# Shaping an antibody against a MoaD/ThiS family protein

The target, a MoaD/ThiS family protein from Chloroflexota: MVSVTVEVYGTLRLRTKRKYIYVEIPEVSDRKDLAFALSKVCPDLVGIAINSDATDFNDTYSINLNGLTFLDNDSFRVMSGDSIILLSNQAGG

The starting Fv, numbered sequentially along each chain: VH: QVQLVQSGAEVKKPGASVKVSCKASGYTSSIRFIHWVRQAPGQRLEWMGWIRFKFGNTKYSQKFQGRVTITRDTSASTAYMELSSLRSEDTAVYYCAGESVSSPTGDTLYYWGQGTLVTVSS VL: DIQMTQSPSTLSASVGDRVTITCRASQSISKFLAWYQQKPGKAPKLLIYDATKLQSGVPSRFSGSGSGTEFTLTISSLQPDDFATYYCQQSLDSPETFGQGTKVEIK

Predicted structure:
């Protein structure tokens, strides 16, 4: 288990009243591990960025590791102090 | 704690570029982002952009997009801001500032460099 | 972009006065508001974060209030060290815009 920081932006900041959410996940995780762990420490995201079952992120959001790599459905490796950036996919622009 | 020390004042001609450095010292692992903010005479503080120091990705204010480049050298603990195609209205004091993440809300510009005066004159 | 409007632009006050500076956001920014003090020739100094929380080392005569779109910085009893320019800044979204500043001058 390592501690990573989930960064939220836009309306998620208004909803959660946070910018940074600290979460512990396995060093080798997938999106579902992350969604589950995040739902436990920040329930306000359930029904918005995280689906109602707390089993995955909604399709309208993307997950980026350290501002460099978008995470797909494959497993990924994290290190302590890594940032997970939670972004809306909204096609408005 | 963290200290941010900037390079010295510069005088430039219109059309030139300037590159301002910002060296971090102390407990620098507590800084996630370095922001660049400028202040023209008699004007408000104006956010230019940030760099995520550890990984080098950036975000720029749309006003400066295409003219500003923010970089860093992790081995020197230094961030840089380069502004090109300088005009007289770019005369300002340029600051680097460190965003602290010490609270769940994070985000305040707690660490500030001393400022670098850039004068653009013909 | 979120616009930040401060009032007044300048105020004259005496030592011991209660000083109030207001900041209005063009849209709700929740509590994501900071206050800075700036003295001539110096970088800004953080006073208040999250609208109401006093930064470590800042005198308790400074306080912040508000949420949403309306925010206030109060100095309960002005001291000689407090003559400076004060800025609010929203930190909800980039660009993290600042108010135009309020200069507090000696009367």
């Amino acid at each position: 288990m390592v501690s990573v920081t989930v960064e939220v932006y836009g309306t998620l900041r208004l909803r959660t009243k946070r910018k940074y959410i600290y979460v512990e996940i396995p060093e080798v995780s997938d999106r579902k591990d992350l969604a589950f762990a995040l739902s436990k420490v920040c329930p306000d995201l359930v029904g918005i960025a995280i689906n109602s079952d707390a089993t995955d992120f909604n399709d309208t959001y993307s997950i980026n590791l350290n501002g460099l790599t978008f995470l797909d459905n494959d497993s990924f490796r994290v290190m302590s102090g890594d940032s997970i950036i939670l972004l809306s996919n909204q096609a408005g622009g | 704690q963290v200290q941010l020390v900037q390079s010295g004042a510069e005088v430039k001609k219109p059309g030139a570029s300037v590159k301002v450095s910002c060296k971090a010292s102390g407990y620098t692992s507590s800084i996630r982002f370095i922001h660049w903010v400028r202040q023209a005479p008699g004007q408000r503080l104006e956010w230019m952009g940030w760099i995520r120091f550890k990984f080098g990705n950036t975000k720029y204010s749309q006003k400066f997009q295409g003219r500003v480049t923010i970089t860093r050298d992790t081995s020197a603990s230094t961030a840089y801001m380069e502004l090109s195609s300088l005009r007289s209205e770019d005369t300002a004091v340029y600051y680097c500032a460190g965003e602290s993440v010490s609270s769940p809300t994070g985000d305040t510009l707690y660490y500030w460099g001393q400022g670098t005066l850039v004068t653009v004159s013909s | 972009d979120i616009q930040m409007t401060q009032s007044p632009s300048t105020l004259s006050a005496s030592v011991g006065d209660r000083v109030t500076i207001t900041c209005r956001a063009s849209q709700s920014i929740s509590k994501f508001l900071a206050w800075y003090q700036q003295k001539p020739g110096k970088a800004p100094k953080l006073l208040i974060y999250d609208a109401t929380k006093l930064q470590s080392g800042v005198p308790s005569r400074f306080s912040g209030s508000g949420s949403g779109t309306e925010f206030t910085l109060t100095i309960s009893s002005l001291q000689p060290d407090d003559f400076a320019t004060y800025y609010c800044q929203q930190s909800l979204d980039s660009p993290e815009t600042f108010g135009q500043g309020t200069k507090v001058e000696i009367k």

All structures here, and all verdicts on binding, are computed rather than measured.

## 1. VH F55R + N57D

Phe55 rests on target Asn66, while Asn57 grazes Asn66 and Gly67. How does a charged pair compare with the incumbent, here the starting design?

Result: A predicted loss. No reliable pose emerges, so contacts cannot explain it.

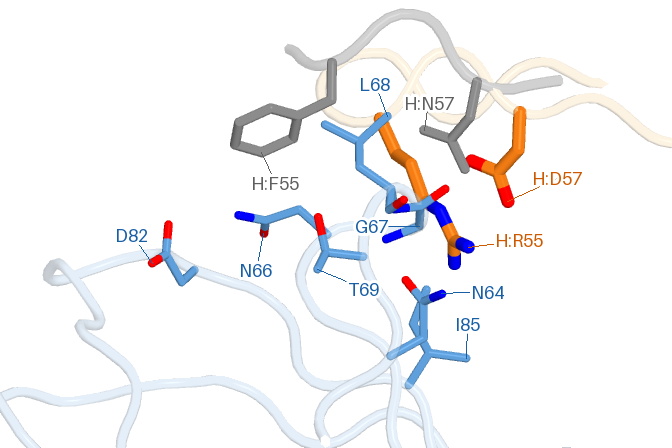
VH F55R + N57D overlaid on the incumbent's pose near target Asn66 and Gly67, with old side chains gray, new ones orange and target residues blue. Each close-up shows one of several predicted models, with close polar atoms joined by dashes; the text follows the consensus of the predictions, so the two can differ.

## 2. VH R32S + F55E + T105I

Arg32 brushes target Thr5 and Glu7, Phe55 meets Asn66, and Thr105 skims Lys19 and Tyr20. What follows from replacing all three?

Result: The calculation strongly disfavors the variant and cannot place it confidently. The cause is unresolved.

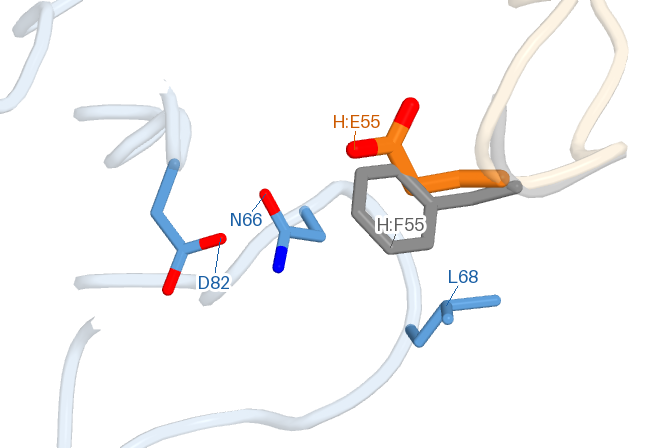
VH F55E overlaid on the incumbent's pose near target Asn66 and Asp82.

## 3. VH F33H + E99S + VL F32A

VH Phe33 grazes target Glu7, Tyr9 and Tyr20, and Glu99 hydrogen-bonds to Tyr20. VL Phe32 lies against target Arg13, Lys17, Arg18 and Lys19. How do smaller side chains fare?

Result: A large predicted loss, with no dependable pose. Alanine probably cannot cover those long basic side chains as a ring does, though all three changes may contribute.

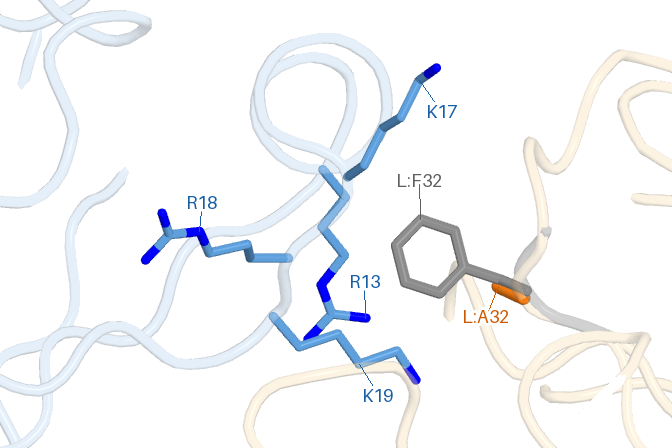
VL F32A overlaid on the incumbent's pose beside target Arg13, Lys17, Arg18 and Lys19.

## 4. VL S28Y + S30Y + L92V

Both serines brush target Leu14, and Ser30 also brushes Lys17. Leu92 contacts target Arg13 and Leu14, its backbone hydrogen-bonding to Arg13. What does redistributing bulk do?

Result: A predicted gain, making this the incumbent. Tyr28 covers target Leu14 and Tyr30 covers Lys17. Val92 packs against target Gly10 and Leu14 and forms a backbone-to-backbone hydrogen bond with Gly10. The rings plausibly bury nonpolar surface that serine could hardly reach.

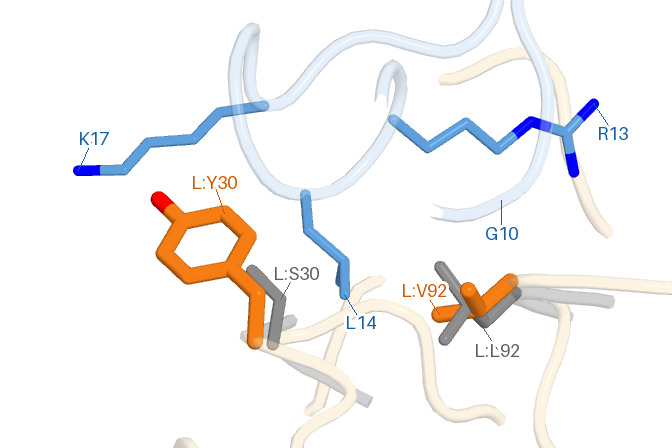
VL L92V + S30Y with target Gly10, Arg13, Leu14 and Lys17.

## 5. VH G106A + D107S

Gly106 skims target Lys19 and Tyr20, and Asp107 forms a salt bridge with Lys19. How does CDR-H3 respond?

Result: The variant is predicted to weaken binding greatly, and its pose is uncertain. Removing the charge or restricting glycine's flexible backbone could be responsible.

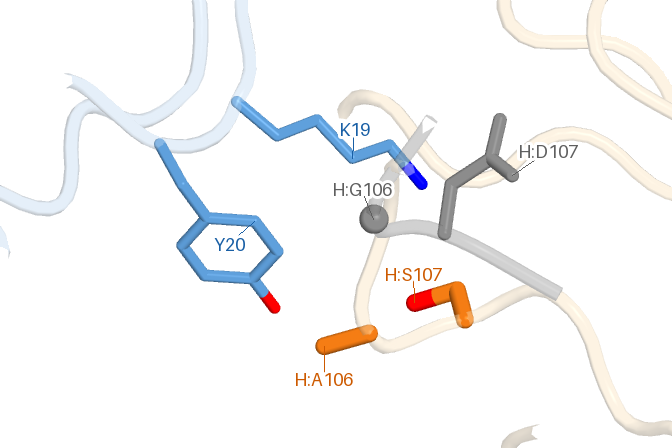
VH G106A + D107S overlaid on the incumbent's pose beside target Lys19 and Tyr20.

## 6. VH N57G + VL S91R

Asn57 now rests on target Gly67. Ser91 hydrogen-bonds to target Arg13 and Lys19. What happens when one shrinks and the other grows?

Result: The calculation favors the pair, which is carried forward. Gly57 makes no lasting contact, and Arg91 keeps a backbone bond to target Lys19 despite their like charges. VL Val92 leaves target Gly10, but VH Arg52 gains Tyr9 and Ile85, and VL Phe32 gains Leu14. These wider shifts may outweigh the repulsion.

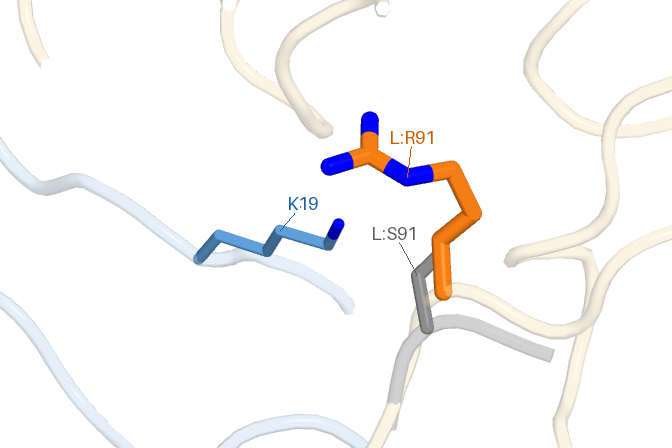
VL S91R beside target Lys19.

## 7. VH F55R + S102D + VL R91D + S94T

Phe55 touches target Asn66, Arg91 sits by Lys19, and neither serine has a steady partner. How does this new arrangement of charges compare?

Result: It is predicted to strengthen binding and becomes the incumbent. Arg55 retains target Asn66, adding a salt bridge to Asp82 and a hydrogen bond to Ser80's backbone. Asp91 forms salt bridges with target Arg13 and Lys19, while Asp102 and Thr94 stay unengaged. VL Val92 regains its bond to target Gly10.

Charge complementarity is the likely reason. F55R also appeared in disfavored variant 1, so its surroundings seem to matter.

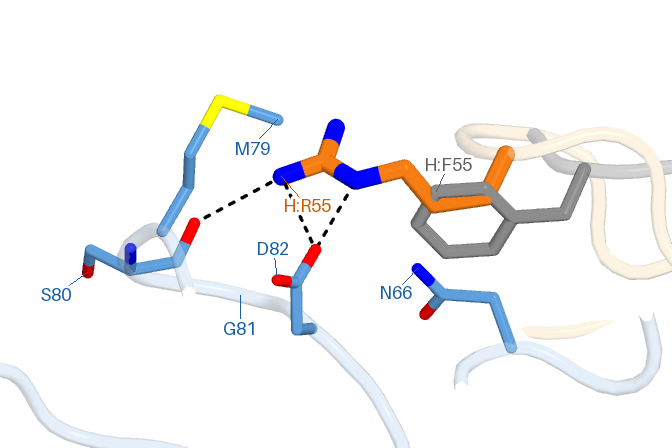
VH F55R with target Asn66, Ser80 and Asp82.

## 8. VH R32F + VL Y28F + D93R

Arg32 now lies on target Tyr20 and hydrogen-bonds to Tyr22. Tyr28 covers target Leu14, and Asp93 meets Tyr9 and Gly10. What do two phenylalanines and a charge reversal bring?

Result: A large predicted loss, without a trustworthy pose. Arg93 may be unwelcome near the target's basic patch, but the change is not isolated.

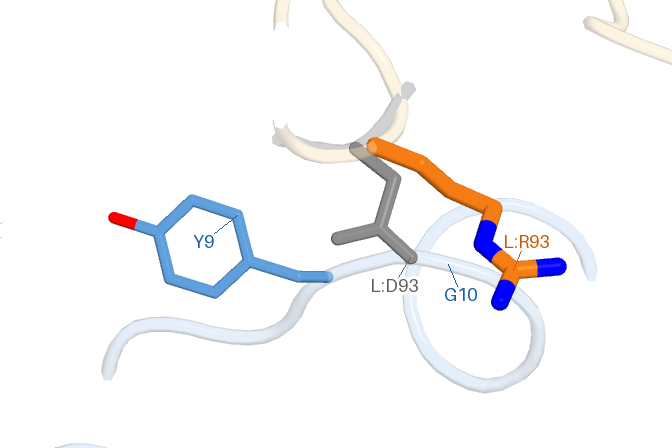
VL D93R overlaid on the incumbent's pose near target Tyr9 and Gly10.

## 9. VH R52Q + G56H + D102E + VL Y30F

Arg52 forms a salt bridge with target Glu7 and contacts Asn66 and Ile85. Gly56 grazes target Leu68, Tyr30 covers Lys17, and Asp102 is unengaged. How does this combination fare?

Result: The calculation strongly disfavors it. His56 reaches target Leu68, Phe30 keeps Lys17, and Glu102 remains free. Neutral Gln52 only brushes the target, and the missing salt bridge is a plausible cost.

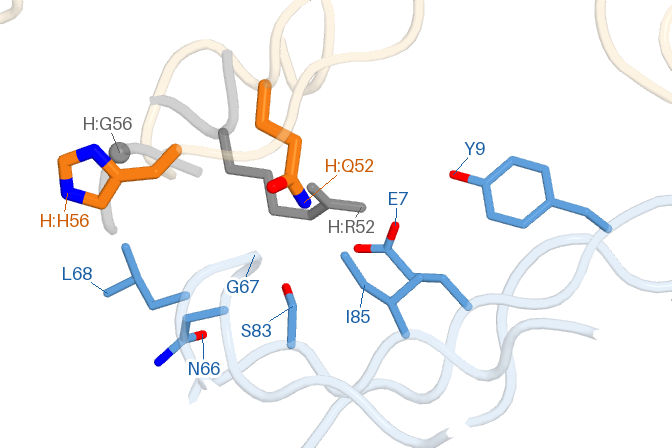
VH R52Q + G56H near target Glu7, Asn66, Leu68 and Ile85.

## 10. VH E99R + D102G + VL D91N + D93N

Glu99 bonds to target Tyr20, Asp91 pairs with Arg13 and Lys19, Asp93 touches Tyr9 and Gly10, and Asp102 has no steady partner. What does replacing these acids do?

Result: Predicted binding weakens sharply. Arg99 only grazes target Tyr20, Asn93 loses Tyr9, and Asn91 keeps just a backbone bond to Arg13. An amide mimics aspartate's shape but lacks its charge, which probably matters against this basic patch.

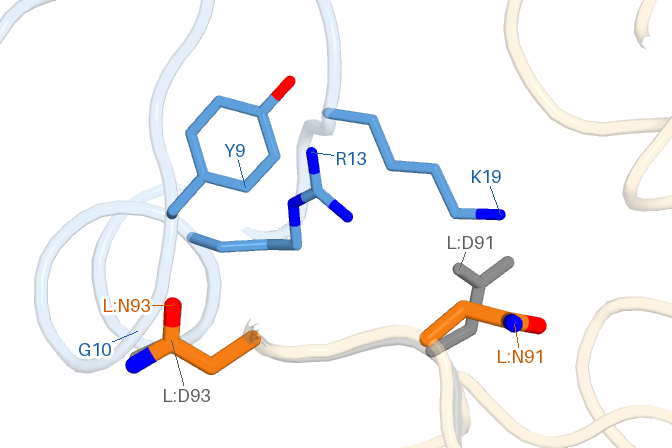
VL D91N + D93N with target Tyr9, Gly10, Arg13 and Lys19.

## 11. VH R52K + VL Y30H

Arg52 pairs with target Glu7, and Tyr30 covers Lys17. How do another base and another ring compare?

Result: A large predicted loss. Lys52 keeps the salt bridge and adds a hydrogen bond to target Ser83, while His30 still meets Lys17. However, VH Trp50 loses target Tyr9 and VL Phe32 loses Leu14. Shape may matter alongside charge, though the contacts hardly explain so steep a drop.

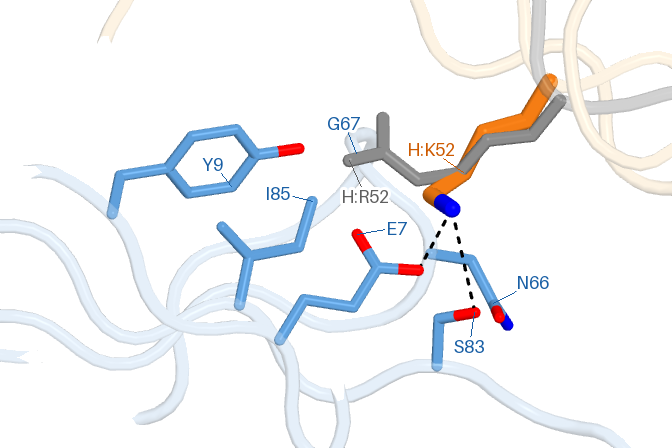
VH R52K with target Glu7, Asn66, Ser83 and Ile85.

## 12. VH F33V + VL Y30F + V92T

Phe33 rests on target Tyr20, Tyr30 on Lys17, and Val92 on Gly10 and Leu14. What comes of altering these packing residues?

Result: The variant is heavily disfavored by the calculation. Phe30 retains target Lys17, and Thr92 retains Leu14 and the Gly10 backbone bond. Val33 loses contact, suggesting that reaching target Tyr20 takes a larger side chain.

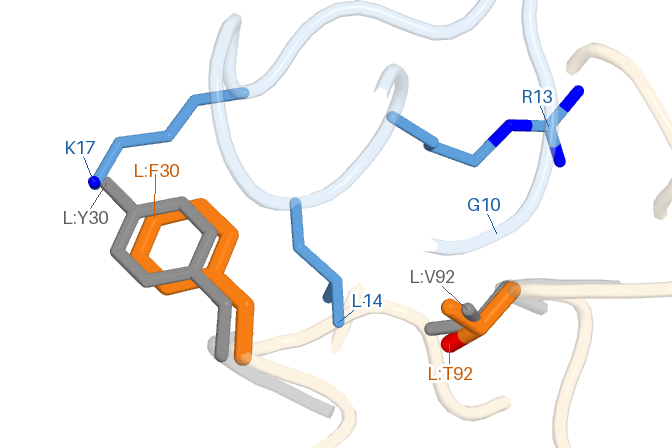
VL V92T + Y30F with target Gly10, Leu14 and Lys17.

## 13. VH W50I + E99L

Trp50 lies against target Tyr9, and Glu99 hydrogen-bonds to Tyr20. How do aliphatic replacements perform?

Result: They are predicted to weaken binding. Ile50 loses contact, Leu99 only skims target Tyr20, and VL Asp91 loses its salt bridge to Arg13. The target's tyrosines seem better served by a broad ring and a hydrogen-bond acceptor.

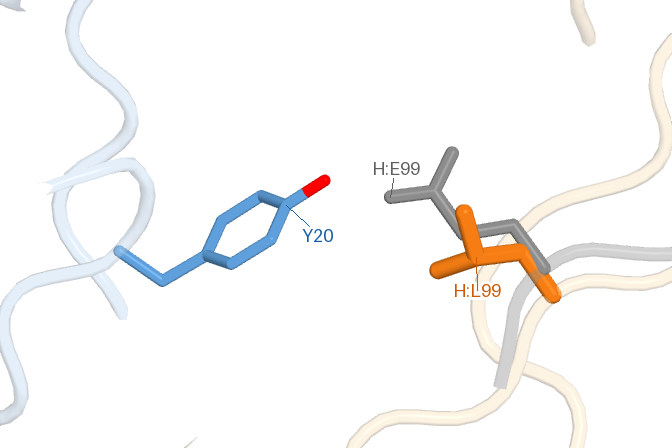
VH E99L beside target Tyr20.

## 14. VH R32Y + G57R + VL I29Q

Arg32 engages target Tyr20 and Tyr22. Gly57 brushes target Asn66, Gly67 and Leu68, and Ile29 brushes Leu14. Which way does binding move?

Result: A large predicted loss, despite new contacts. Tyr32 hydrogen-bonds to target Glu7 and Ser83, and Gln29 still grazes Leu14. Arg57 pairs with target Glu7, while VH Arg52 loses that salt bridge. The newcomers may simply displace a better arrangement.

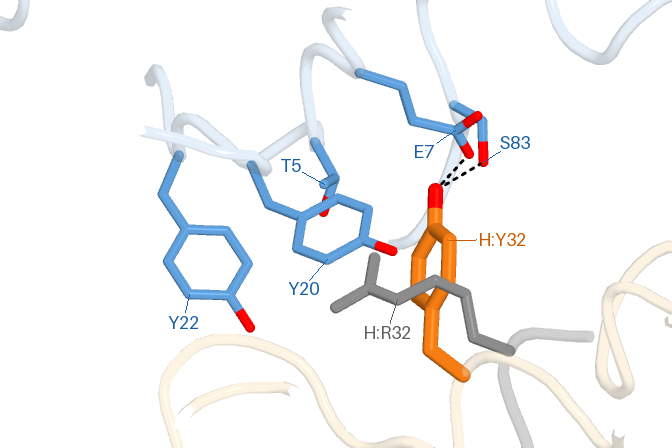
VH R32Y with target Thr5, Glu7, Tyr20, Tyr22 and Ser83.

## 15. VH R32P + D102R + VL F32Y + V92L

VH Arg32 engages target Tyr20 and Tyr22, and Asp102 is free. VL Phe32 spans target Arg13, Leu14, Lys17 and Lys19, and Val92 meets Gly10 and Leu14. What is the net effect?

Result: The calculation disfavors it. Pro32 and Arg102 make no steady contact. VL Tyr32 bonds to target Lys17's backbone but leaves Leu14. Leu92 reaches target Arg13, which loses its salt bridge to VL Asp91. That loss and Arg32's vanished contacts may outweigh the additions.

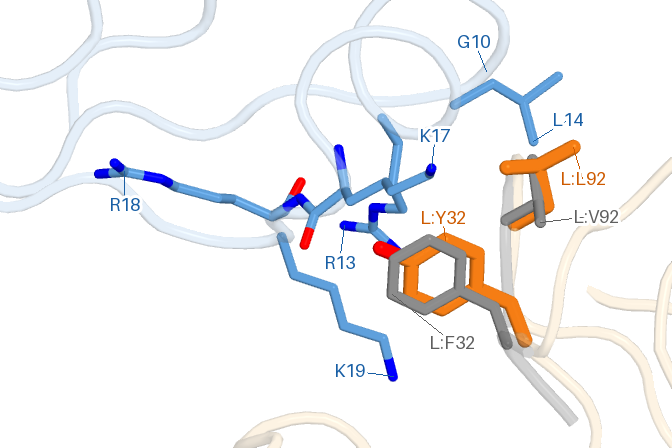
VL F32Y + V92L with target Gly10, Arg13, Leu14, Lys17 and Lys19.

## 16. VH R55E + G57S + VL Y30F

Arg55 engages target Asn66, Ser80 and Asp82, Gly57 skims the Asn66 loop, and Tyr30 covers Lys17. How does this trio compare?

Result: Binding is predicted to weaken greatly. Ser57 bonds to target Asn66's backbone and Phe30 keeps Lys17, but Glu55 faces Asp82. Repulsion is a likely contributor, consistent with variant 2.

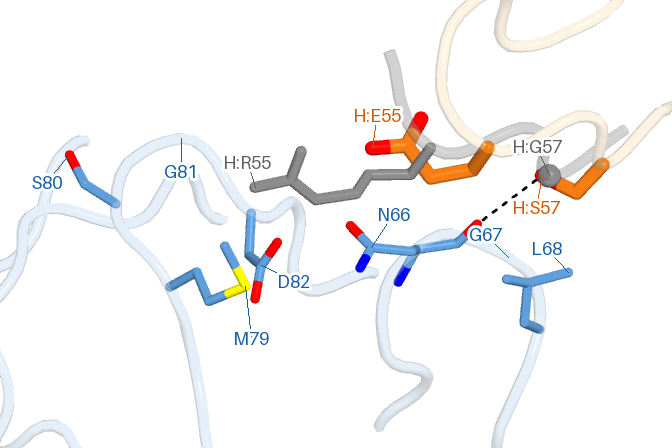
VH R55E + G57S with target Asn66, Gly67, Ser80 and Asp82.

## What the target wants

Variant 7 is the best overall, with a confidently modelled interface and a large predicted gain over the start. It carries VH F55R + N57G + S102D and VL S28Y + S30Y + S91D + L92V + S94T.

Its sequence: VH: QVQLVQSGAEVKKPGASVKVSCKASGYTSSIRFIHWVRQAPGQRLEWMGWIRFKRGGTKYSQKFQGRVTITRDTSASTAYMELSSLRSEDTAVYYCAGESVDSPTGDTLYYWGQGTLVTVSS VL: DIQMTQSPSTLSASVGDRVTITCRASQYIYKFLAWYQQKPGKAPKLLIYDATKLQSGVPSRFSGSGSGTEFTLTISSLQPDDFATYYCQQDVDTPETFGQGTKVEIK

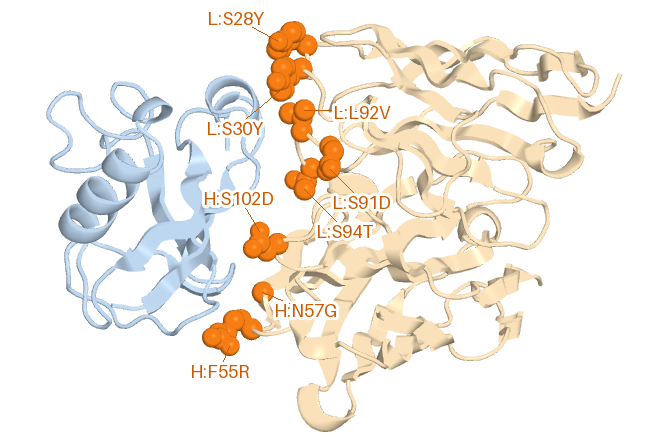
The final complex, target pale blue and binder pale orange, with side chains changed from the start as orange spheres.

The predictions favor matching the target's separate charged regions. Its Glu7 and Asp82 suit arginines at VH 52 and 55, while its Arg13 and Lys19 suit aspartate at VL 91. VH Asp107 also holds target Lys19, finally through a backbone hydrogen bond.

Around these pairs, the calculation favors aromatic cover: VL Tyr28, Tyr30 and Phe32 over target Leu14, Lys17 and their neighbors, VH Trp50 on target Tyr9, and VH Phe33 on target Tyr20. VH Arg32 and Glu99 hydrogen-bond to target Tyr22 and Tyr20, respectively, while VL Val92 and Asp93 fit against target Gly10.

Every variant combined changes, so individual preferences remain inferences. The predictions argue against an acid at VH 55, stripping the acids from the CDR3 loops, shrinking the contacting rings, and crowding VH Arg52 away from target Glu7. They also counsel caution with conservative swaps, since every variant replacing VH Arg52 or VL Tyr30 was strongly disfavored.